# An antibody Fv against the BAH domain of ASI1-immunoprecipitated protein 3

The target was the BAH domain of *Arabidopsis thaliana* ASI1-immunoprecipitated protein 3.

Target sequence: NTYDLEVPVLLVPEDKSQKPYVAIIKDITQTKDGSMMILGQWFYRPEEAEKRGGGNWQSSDTRELFYSFHRDEVPAESVMHRCVVYFVPAHKQLPKRKNNPGFIVRKVYDTVEKKLWKLT

Starting Fv, numbered sequentially along each chain: VH: EVQLVQSGAEVKKPGASVKVSCKASGYTFTVYDMHWVRQAPGQGLEWIGYIITFLGIATYRRKFQGRVTMTADTSTSTVYMELSSLRSEDTAVYYCARLFSVDYYNYGFDYWGQGTLVTVSS VL: DVQVTQSPSSLSASVGDRVTITCRSSQSIDDDYGLNGISWYLHKPGKAPQLLIYEKYKQASGVPDRFSGSGSGTDFTLTISSLQPEDFATYYCQQSGYYTWTFGQGTKVEIK

Predicted structure:
Amino acid sequence: NTYDLEVPVLLVPEDKSQKPYVAIIKDITQTKDGSMMILGQWFYRPEEAEKRGGGNWQSSDTRELFYSFHRDEVPAESVMHRCVVYFVPAHKQLPKRKNNPGFIVRKVYDTVEKKLWKLT
Amino acid sequence: EVQLVQSGAEVKKPGASVKVSCKASGYTFTVYDMHWVRQAPGQGLEWIGYIITFLGIATYRRKFQGRVTMTADTSTSTVYMELSSLRSEDTAVYYCARLFSVDYYNYGFDYWGQGTLVTVSS
Amino acid sequence: DVQVTQSPSSLSASVGDRVTITCRSSQSIDDDYGLNGISWYLHKPGKAPQLLIYEKYKQASGVPDRFSGSGSGTDFTLTISSLQPEDFATYYCQQSGYYTWTFGQGTKVEIK
């Protein structure tokens, strides 16, 4: 059995009043009892990303996610389905929604320093 | 053209199992989840569960937990739904349906199989 | 689980009539971070269901302009602005947010 890694997916949050999390599958492992675990590398929605001085970031495009280097394990049962994420450097035009369904990423969120950086 | 083609009608006795297939074509199979929905005679549509095709992991409505198994074969772009311990109330047309969303926030089933009649009678 | 209830369960109308079908959810379907999806399907005997409306208001591809969706909160409506003979069918609403796939019980539309 071969699994595709580096696949963006939506994940079910523990609090179902929240929007699904978005992550890249970096690894899939099996525990002793046969349960599957996903190592995910997280994207953050602007409203999920804290600013250093308080509050959260905002975006003019509802498709936007921030990339991060934060990784965490979750049960494989948390996966909802695959999604598409376009990495669009700051100097490039955003793809049109009609022809290019999916999220867009233009920035990297530093989860420790709570800062944003542009993709170059 | 997206198509979902299901296996043919089946007649089963109570207590037996049935396995319905749904072969997808016209799109990248592993990008979309596949759902199963049934309609018993004189009743509305009833959601059964779904399978994440690229992982082979399924989620079932609580009512069917323990009696239903969904699998996916990515080499043939086919999903299967097996329902065991059949009862007369399981008589229904069973549909596979592809999950669709443009914004990953709102969903619908945009393509459906033609349906498979499963009849359970003694 | 979010439950959805349709009304009426059946109706009869003439060609050209304006028809409305309502769908009520057990929880508010507003789009901040909660449940946000209502879709509508047309189902004729012997055929697969057909998606008409997704995301509350958006027509699916190939759906005639006479079909429209509206509503917010817990109350949603499918409107057929001028009923045609081919619109005889059973209509279903569906909660189709992140975690729920619940169908309403259906509304049968009969042409007089």
């Amino acid at each position: 059995n071969t699994y595709d890694l580096e696949v963006p997916v939506l994940l079910v949050p523990e609090d179902k009043s929240q929007k699904p999390y978005v992550a890249i599958i970096k690894d899939i492992t099996q525990t002793k009892d046969g349960s599957m675990m996903i190592l995910g590398q997280w994207f953050y929605r602007p409203e999920e990303a804290e600013k250093r001085g308080g509050g959260n970031w905002q975006s003019s495009d509802t498709r936007e996610l921030f990339y991060s280097f934060h990784r965490d394990e979750v049960p494989a049962e948390s996966v909802m389905h695959r999604c598409v994420v376009y990495f669009v450097p700051a100097h490039k035009q955003l793809p049109k929604r009609k022809n290019n369904p999916g999220f867009i990423v233009r920035k990297v969120y530093d989860t420790v320093e709570k800062k944003l950086w542009k993709l170059t | 053209e997206v198509q979902l083609v299901q296996s043919g009608a089946e007649v089963k006795k109570p207590g037996a199992s049935v396995k319905v297939s749904c072969k997808a074509s016209g799109y990248t199979f592993t990008v979309y989840d596949m759902h199963w929905v049934r309609q018993a005679p004189g009743q509305g549509l009833e959601w059964i569960g779904y399978i994440i095709t690229f992982l082979g992991i399924a989620t079932y409505r609580r009512k069917f937990q323990g009696r239903v198994t969904m699998t996916a074969d990515t080499s043939t772009s086919t999903v299967y739904m097996e329902l065991s311990s059949l009862r007369s109330e399981d008589t229904a047309v069973y549909y596979c349906a592809r999950l669709f969303s443009v914004d990953y926030y709102n969903y619908g089933f945009d393509y459906w199989g033609q349906g498979t009649l499963v009849t359970v009678s003694s | 689980d979010v439950q959805v209830t349709q009304s009426p369960s059946s109706l009869s109308a003439s060609v050209g009539d304006r028809v409305t079908i309502t769908c009520r959810s057990s929880q508010s379907i507003d789009d901040d971070y909660g449940l946000n999806g209502i879709s509508w399907y047309l189902h004729k005997p012997g055929k697969a269901p057909q998606l008409l409306i997704y995301e509350k208001y958006k027509q699916a591809s190939g759906v005639p302009d006479r079909f429209s969706g509206s509503g917010s909160g817990t109350d949603f409506t499918l409107t057929i602005s001028s009923l045609q003979p081919e619109d005889f069918a059973t209509y279903y609403c569906q909660q189709s947010g992140y975690y729920t796939w619940t169908f309403g019980q259906g509304t049968k539309v009969e042409i007089k």

All structures and outcomes below were computed rather than measured, and remain unverified predictions.

## The CDR-H2 patch and the VL edge

Trial 1 introduced VH I57→V + VL L35→I and was predicted to give the target a looser partner. VH I57 had rested against target A76, whereas VL L35 had no consistent contact. The variant could not be placed reliably on the target, so its contacts offered no explanation. The starting design remained the running best.

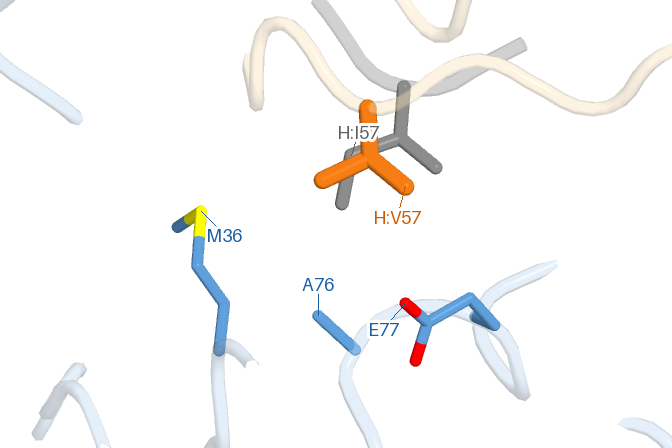
VH I57→V, with the old side chain in gray, the new one in orange, and target M36, A76 and E77 in blue. Here and below, any dashes link polar atoms that lie close in one sampled model; the text goes by what most predictions agree on, which may be fewer bonds.

In trial 2, the computed shift in binding for VH I52→L was negligible. Leucine lay against target V79 just as isoleucine had, suggesting that either hydrophobic isomer suited the spot. Added contacts elsewhere brought no clear benefit, and the change was not kept.

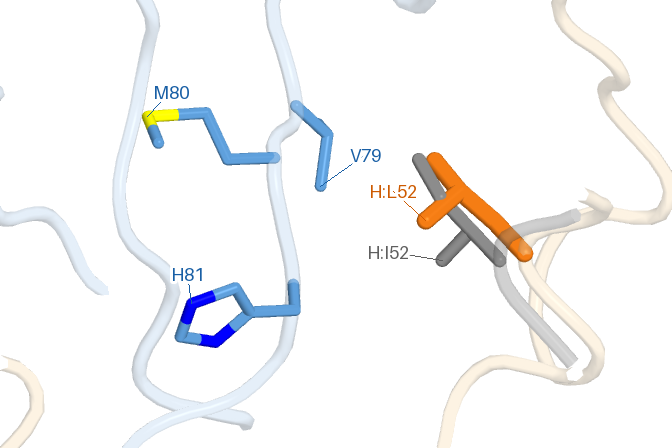
VH I52→L beside target V79, M80 and H81.

In trial 3, the affinity of the VL Y33→S variant was estimated to exceed that of the running best. Tyrosine had pressed against target K19, while serine only grazed target S17 and K19. The ring may have cost more than it contributed, perhaps by crowding the lysine or shielding it from water. This design became the running best.

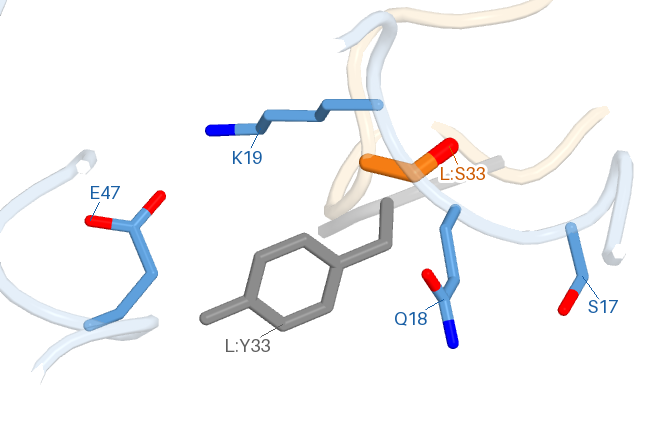
VL Y33→S near target S17, Q18, K19 and E47.

When trial 4 made VL Y98→I + VL Y99→L, predicted affinity was preserved. VL I98 took over target V12, P13 and K16 from VL Y99, and both new side chains touched target M80. The hydrogen bond from VL Y99 to the backbone of target Q18 disappeared, possibly offset by new VH contacts. Neither change was retained.

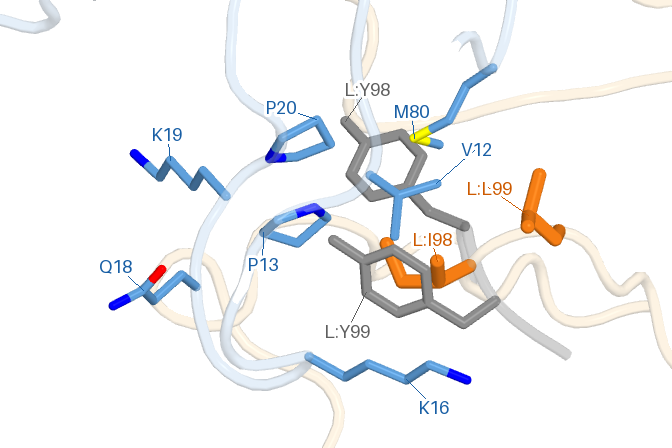
VL Y98→I + VL Y99→L among target V12, P13, K16, Q18 and M80.

With VH V31→N + VH I57→V + VL S33→F in trial 5, modelled binding came out weaker than for the running best. VH N31 turned a glancing contact with target R82 into a hydrogen bond, VH V57 stayed on target A76 and E77, and VL F33 reached target K19, T62 and F103. However, the Fv shifted and VH F54 lost target V9 and R82, which may have outweighed those gains. The changes were discarded.

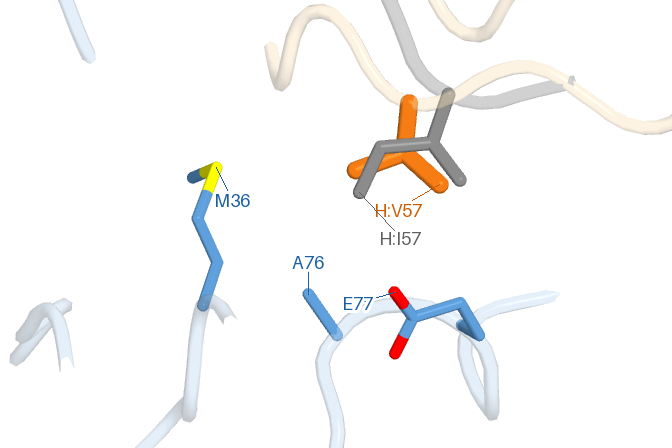
VH I57→V beside target M36, A76 and E77.

## The CDR3 loops and their neighbors

In trial 6, the Fv carrying VH Y50→F + VH L99→H + VH Y104→E was expected to bind far less strongly. VH Y104 had lain among target L10, H81, C83 and F103 and hydrogen-bonded to the backbone of target V84. Glutamate kept only target F103 and formed a salt bridge with target R45, probably a poor exchange for a well-seated ring. VH F50 settled on target M80, VH H99 found no stable partner, and VH Y107 left target H81 as the Fv moved. No single change could be blamed, and none was kept.

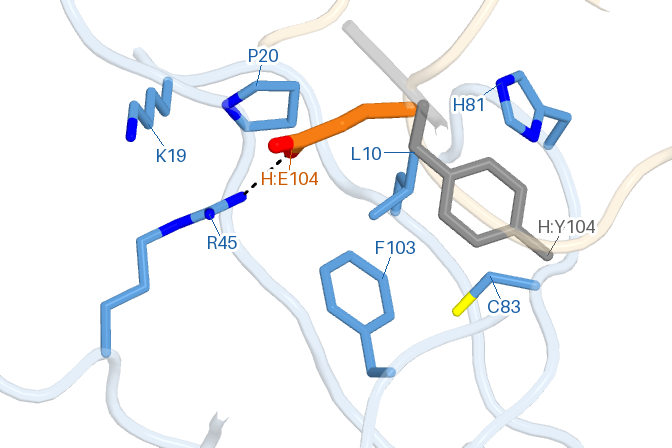
VH Y104→E among target L10, R45, H81, C83 and F103.

Engineering VH I52→V + VL S33→D + VL Y99→T in trial 7 gave what was predicted to be a tighter partner. VH V52 retained target V79 but lost M80, and VL D33 merely brushed target K16. VL T99 gave up the tyrosine's contacts, while neighboring VL Y98 picked up target P13 and the hydrogen bond to the target Q18 backbone. One tyrosine apparently sufficed for this patch. All three changes entered the running best, their separate contributions unknown.

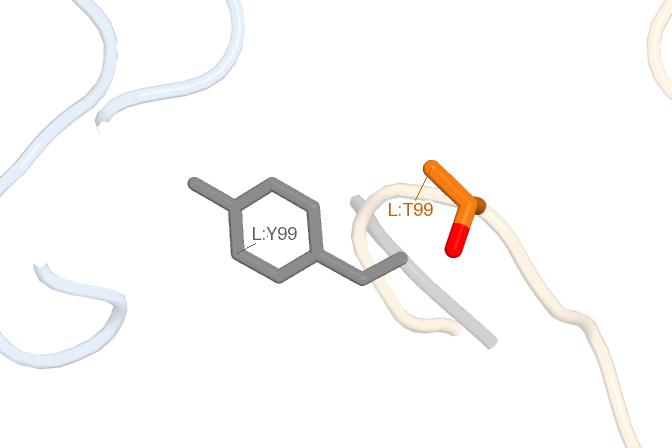
VL Y99→T, with the old binder laid onto the new pose and no target residue near enough to draw.

For VL Y98→Q in trial 8, the computed effect on binding was a decrease. Glutamine preserved the hydrogen bonds to the backbone of target K16 and Q18 but no longer covered target V12, P20 and M80. The ring's nonpolar surface therefore seemed to matter, and tyrosine stayed.

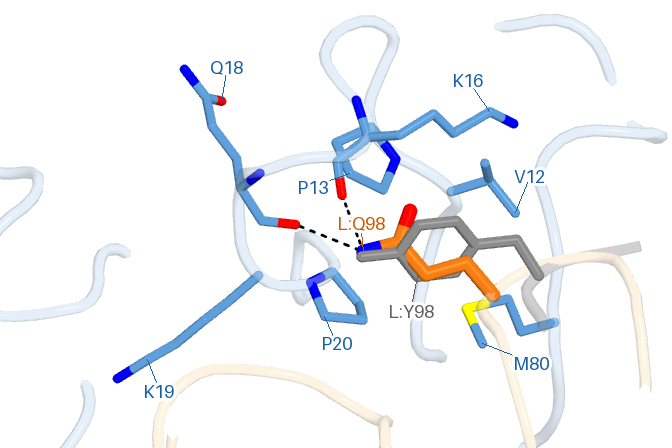
VL Y98→Q among target V12, P13, K16, Q18, P20 and M80.

In trial 9, the affinity of the VH V102→L + VH Y107→L + VL L35→I variant was estimated to be far below that of the running best. VH Y107 had both leaned on and hydrogen-bonded to target H81, and leucine did neither. VH L102 remained peripheral, and VL I35 kept target P20 and M80. The Fv shifted and VH Y104 lost target L10 and H81, suggesting a wider disturbance of CDR-H3. The changes were dropped.

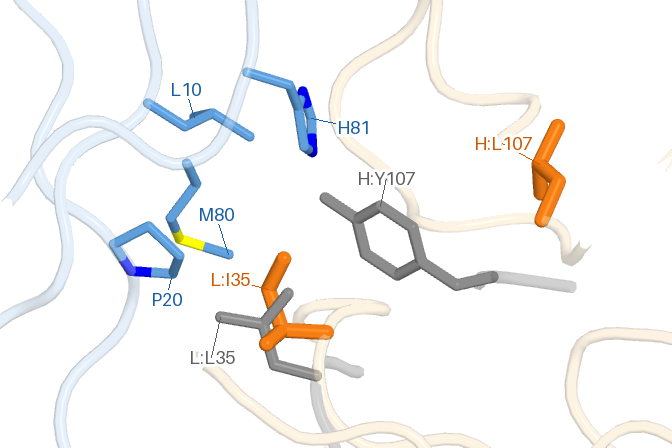
VL L35→I + VH Y107→L near target L10, P20, M80 and H81.

Where trial 10 made VH Y107→L + VL D33→F, predicted affinity fell sharply. Leucine, which has no hydroxyl, lost the hydrogen bond to target H81 and scarcely reached that residue. In the repositioned Fv, VL F33 lay against target T62, R63 and F103, while VH T30 lost its bond to target R82. The new contacts apparently did not repay these losses, and the running best stood.

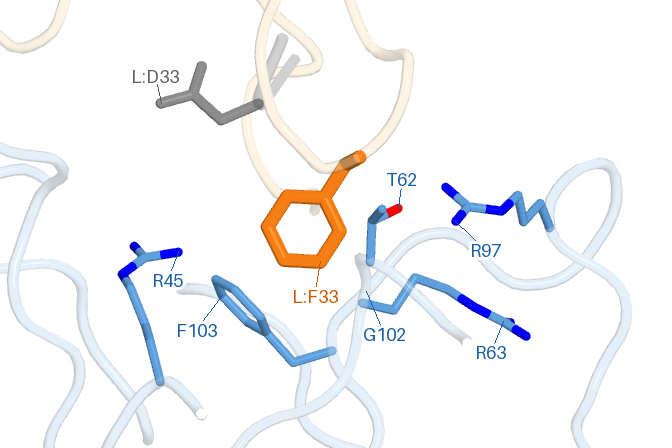
VL D33→F near target T62, R63, R97 and F103, with the old binder laid onto the new pose.

## The surface around target K19 and H81

With VH Y105→L + VL D33→F in trial 11, modelled binding came out stronger than for the running best. VH L105 kept the contact with target K19, whose hydrocarbon stem can suit leucine as well as a ring. VL F33 only skimmed target S17 this time, and VH L55 gained target Y3. The smaller VH side chain may have eased crowding near the lysine, although neither change was tested alone. Both were carried forward.

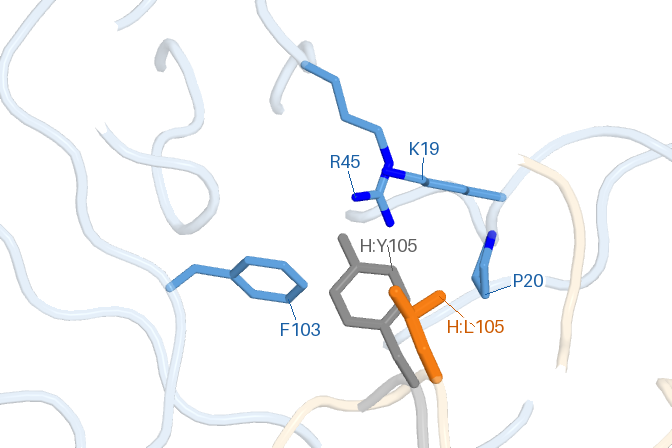
VH Y105→L beside target K19, P20, R45 and F103.

Changed by VH L55→R + VH Y107→W in trial 12, the Fv was expected to bind much less strongly. VH L55 had touched target Y3 and V79, and VH Y107 had held target H81. No reliable arrangement emerged for the variant, so a charge on a nonpolar patch and an oversized ring were only possible causes. Both changes were rejected.

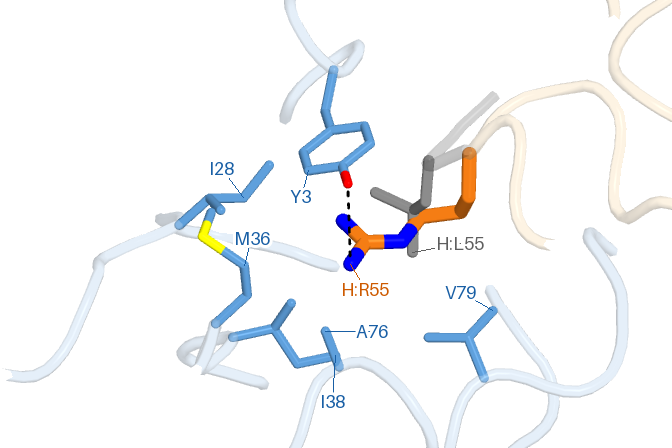
VH L55→R among target Y3, I28, M36, I38, A76 and V79.

Trial 13 built in VH V52→L + VL F33→Y and was predicted to yield a much looser partner. Both positions had made only faint contact. Now VH L52 pressed on target V79 and H81, while VL Y33 hydrogen-bonded to target K19 and R45 and touched F103. The Fv shifted, and CDR-H2 lost contacts with target Y3 and E77. Trials 2 and 3 made the tyrosine the likelier cause, though in a different background. Neither change was kept.

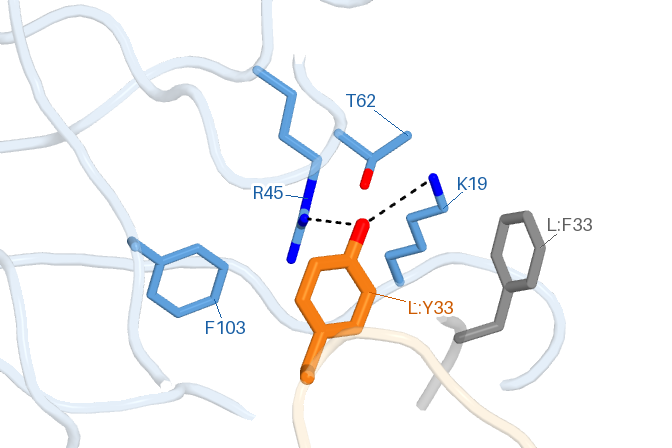
VL F33→Y near target K19, R45, T62 and F103, with the old binder laid onto the new pose.

In trial 14, VH D33→N produced essentially no computed difference in binding. Aspartate had hardly reached target M80 and H81, whereas asparagine hydrogen-bonded to the backbone of the first and rested on the second. The new bond may simply have replaced one to water. Aspartate was retained.

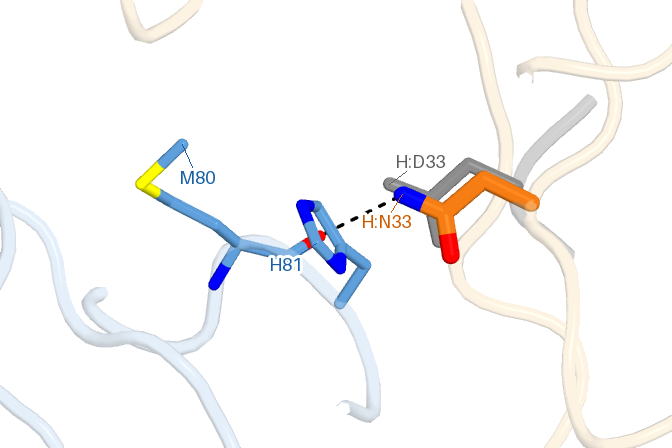
VH D33→N beside target M80 and H81.

In trial 15, the affinity of the VL D32→E variant was estimated to be close to that of the running best. Aspartate had no lasting contact, and the longer glutamate just brushed target K19, probably too loosely for their opposite charges to help. The change was not adopted.

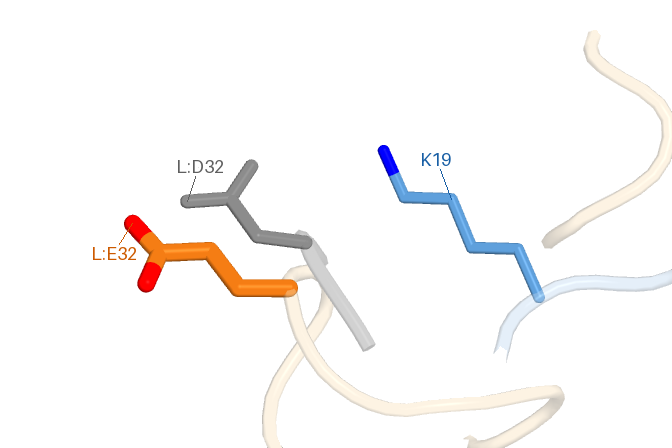
VL D32→E near target K19.

## The whole interface

The best design came from trial 11 and was predicted to bind far better than the start, with a confidently modelled interface. Its net changes were VH I52→V + VH Y105→L + VL Y33→F + VL Y99→T.

Final sequence: VH: EVQLVQSGAEVKKPGASVKVSCKASGYTFTVYDMHWVRQAPGQGLEWIGYIVTFLGIATYRRKFQGRVTMTADTSTSTVYMELSSLRSEDTAVYYCARLFSVDYLNYGFDYWGQGTLVTVSS VL: DVQVTQSPSSLSASVGDRVTITCRSSQSIDDDFGLNGISWYLHKPGKAPQLLIYEKYKQASGVPDRFSGSGSGTDFTLTISSLQPEDFATYYCQQSGYTTWTFGQGTKVEIK

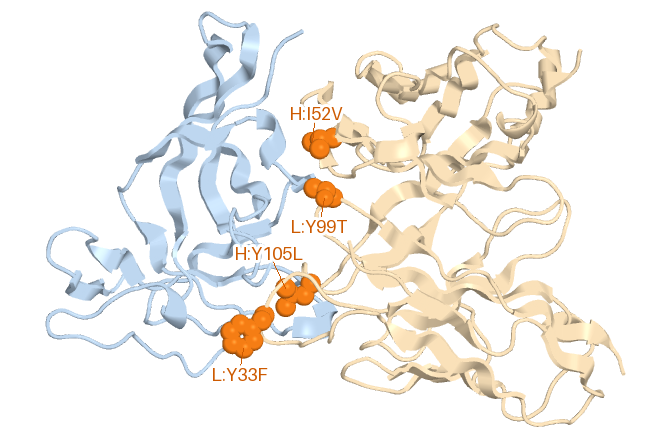
The final complex, with the target in pale blue, the binder in pale orange and the side chains that differ from the start as orange spheres.

The predictions favored an interface built on three tyrosines, each combining ring packing with a hydrogen bond. VH Y104 sat among target L10, H81, C83 and F103, VH Y107 held target H81, and VL Y98 covered target V12, P13, P20 and M80. Only VL Y98 was tested alone, but every design that replaced either of the other two fared far worse. Hydrophobic VH F54, L55 and I57 covered the patch around target V79, and the hydroxyl-bearing VH T30 bonded to target R82.

At the rim, the predictions favored restraint. Smaller side chains were accommodated at VH 52, VH 105 and VL 99. Serine, aspartate and phenylalanine all appeared at VL 33 in improved designs, always in light contact, whereas designs with a ring pressed into the target there fared worse. The main thing to avoid appeared to be new contacts bought by displacing the Fv, since every such shift accompanied weaker predicted binding.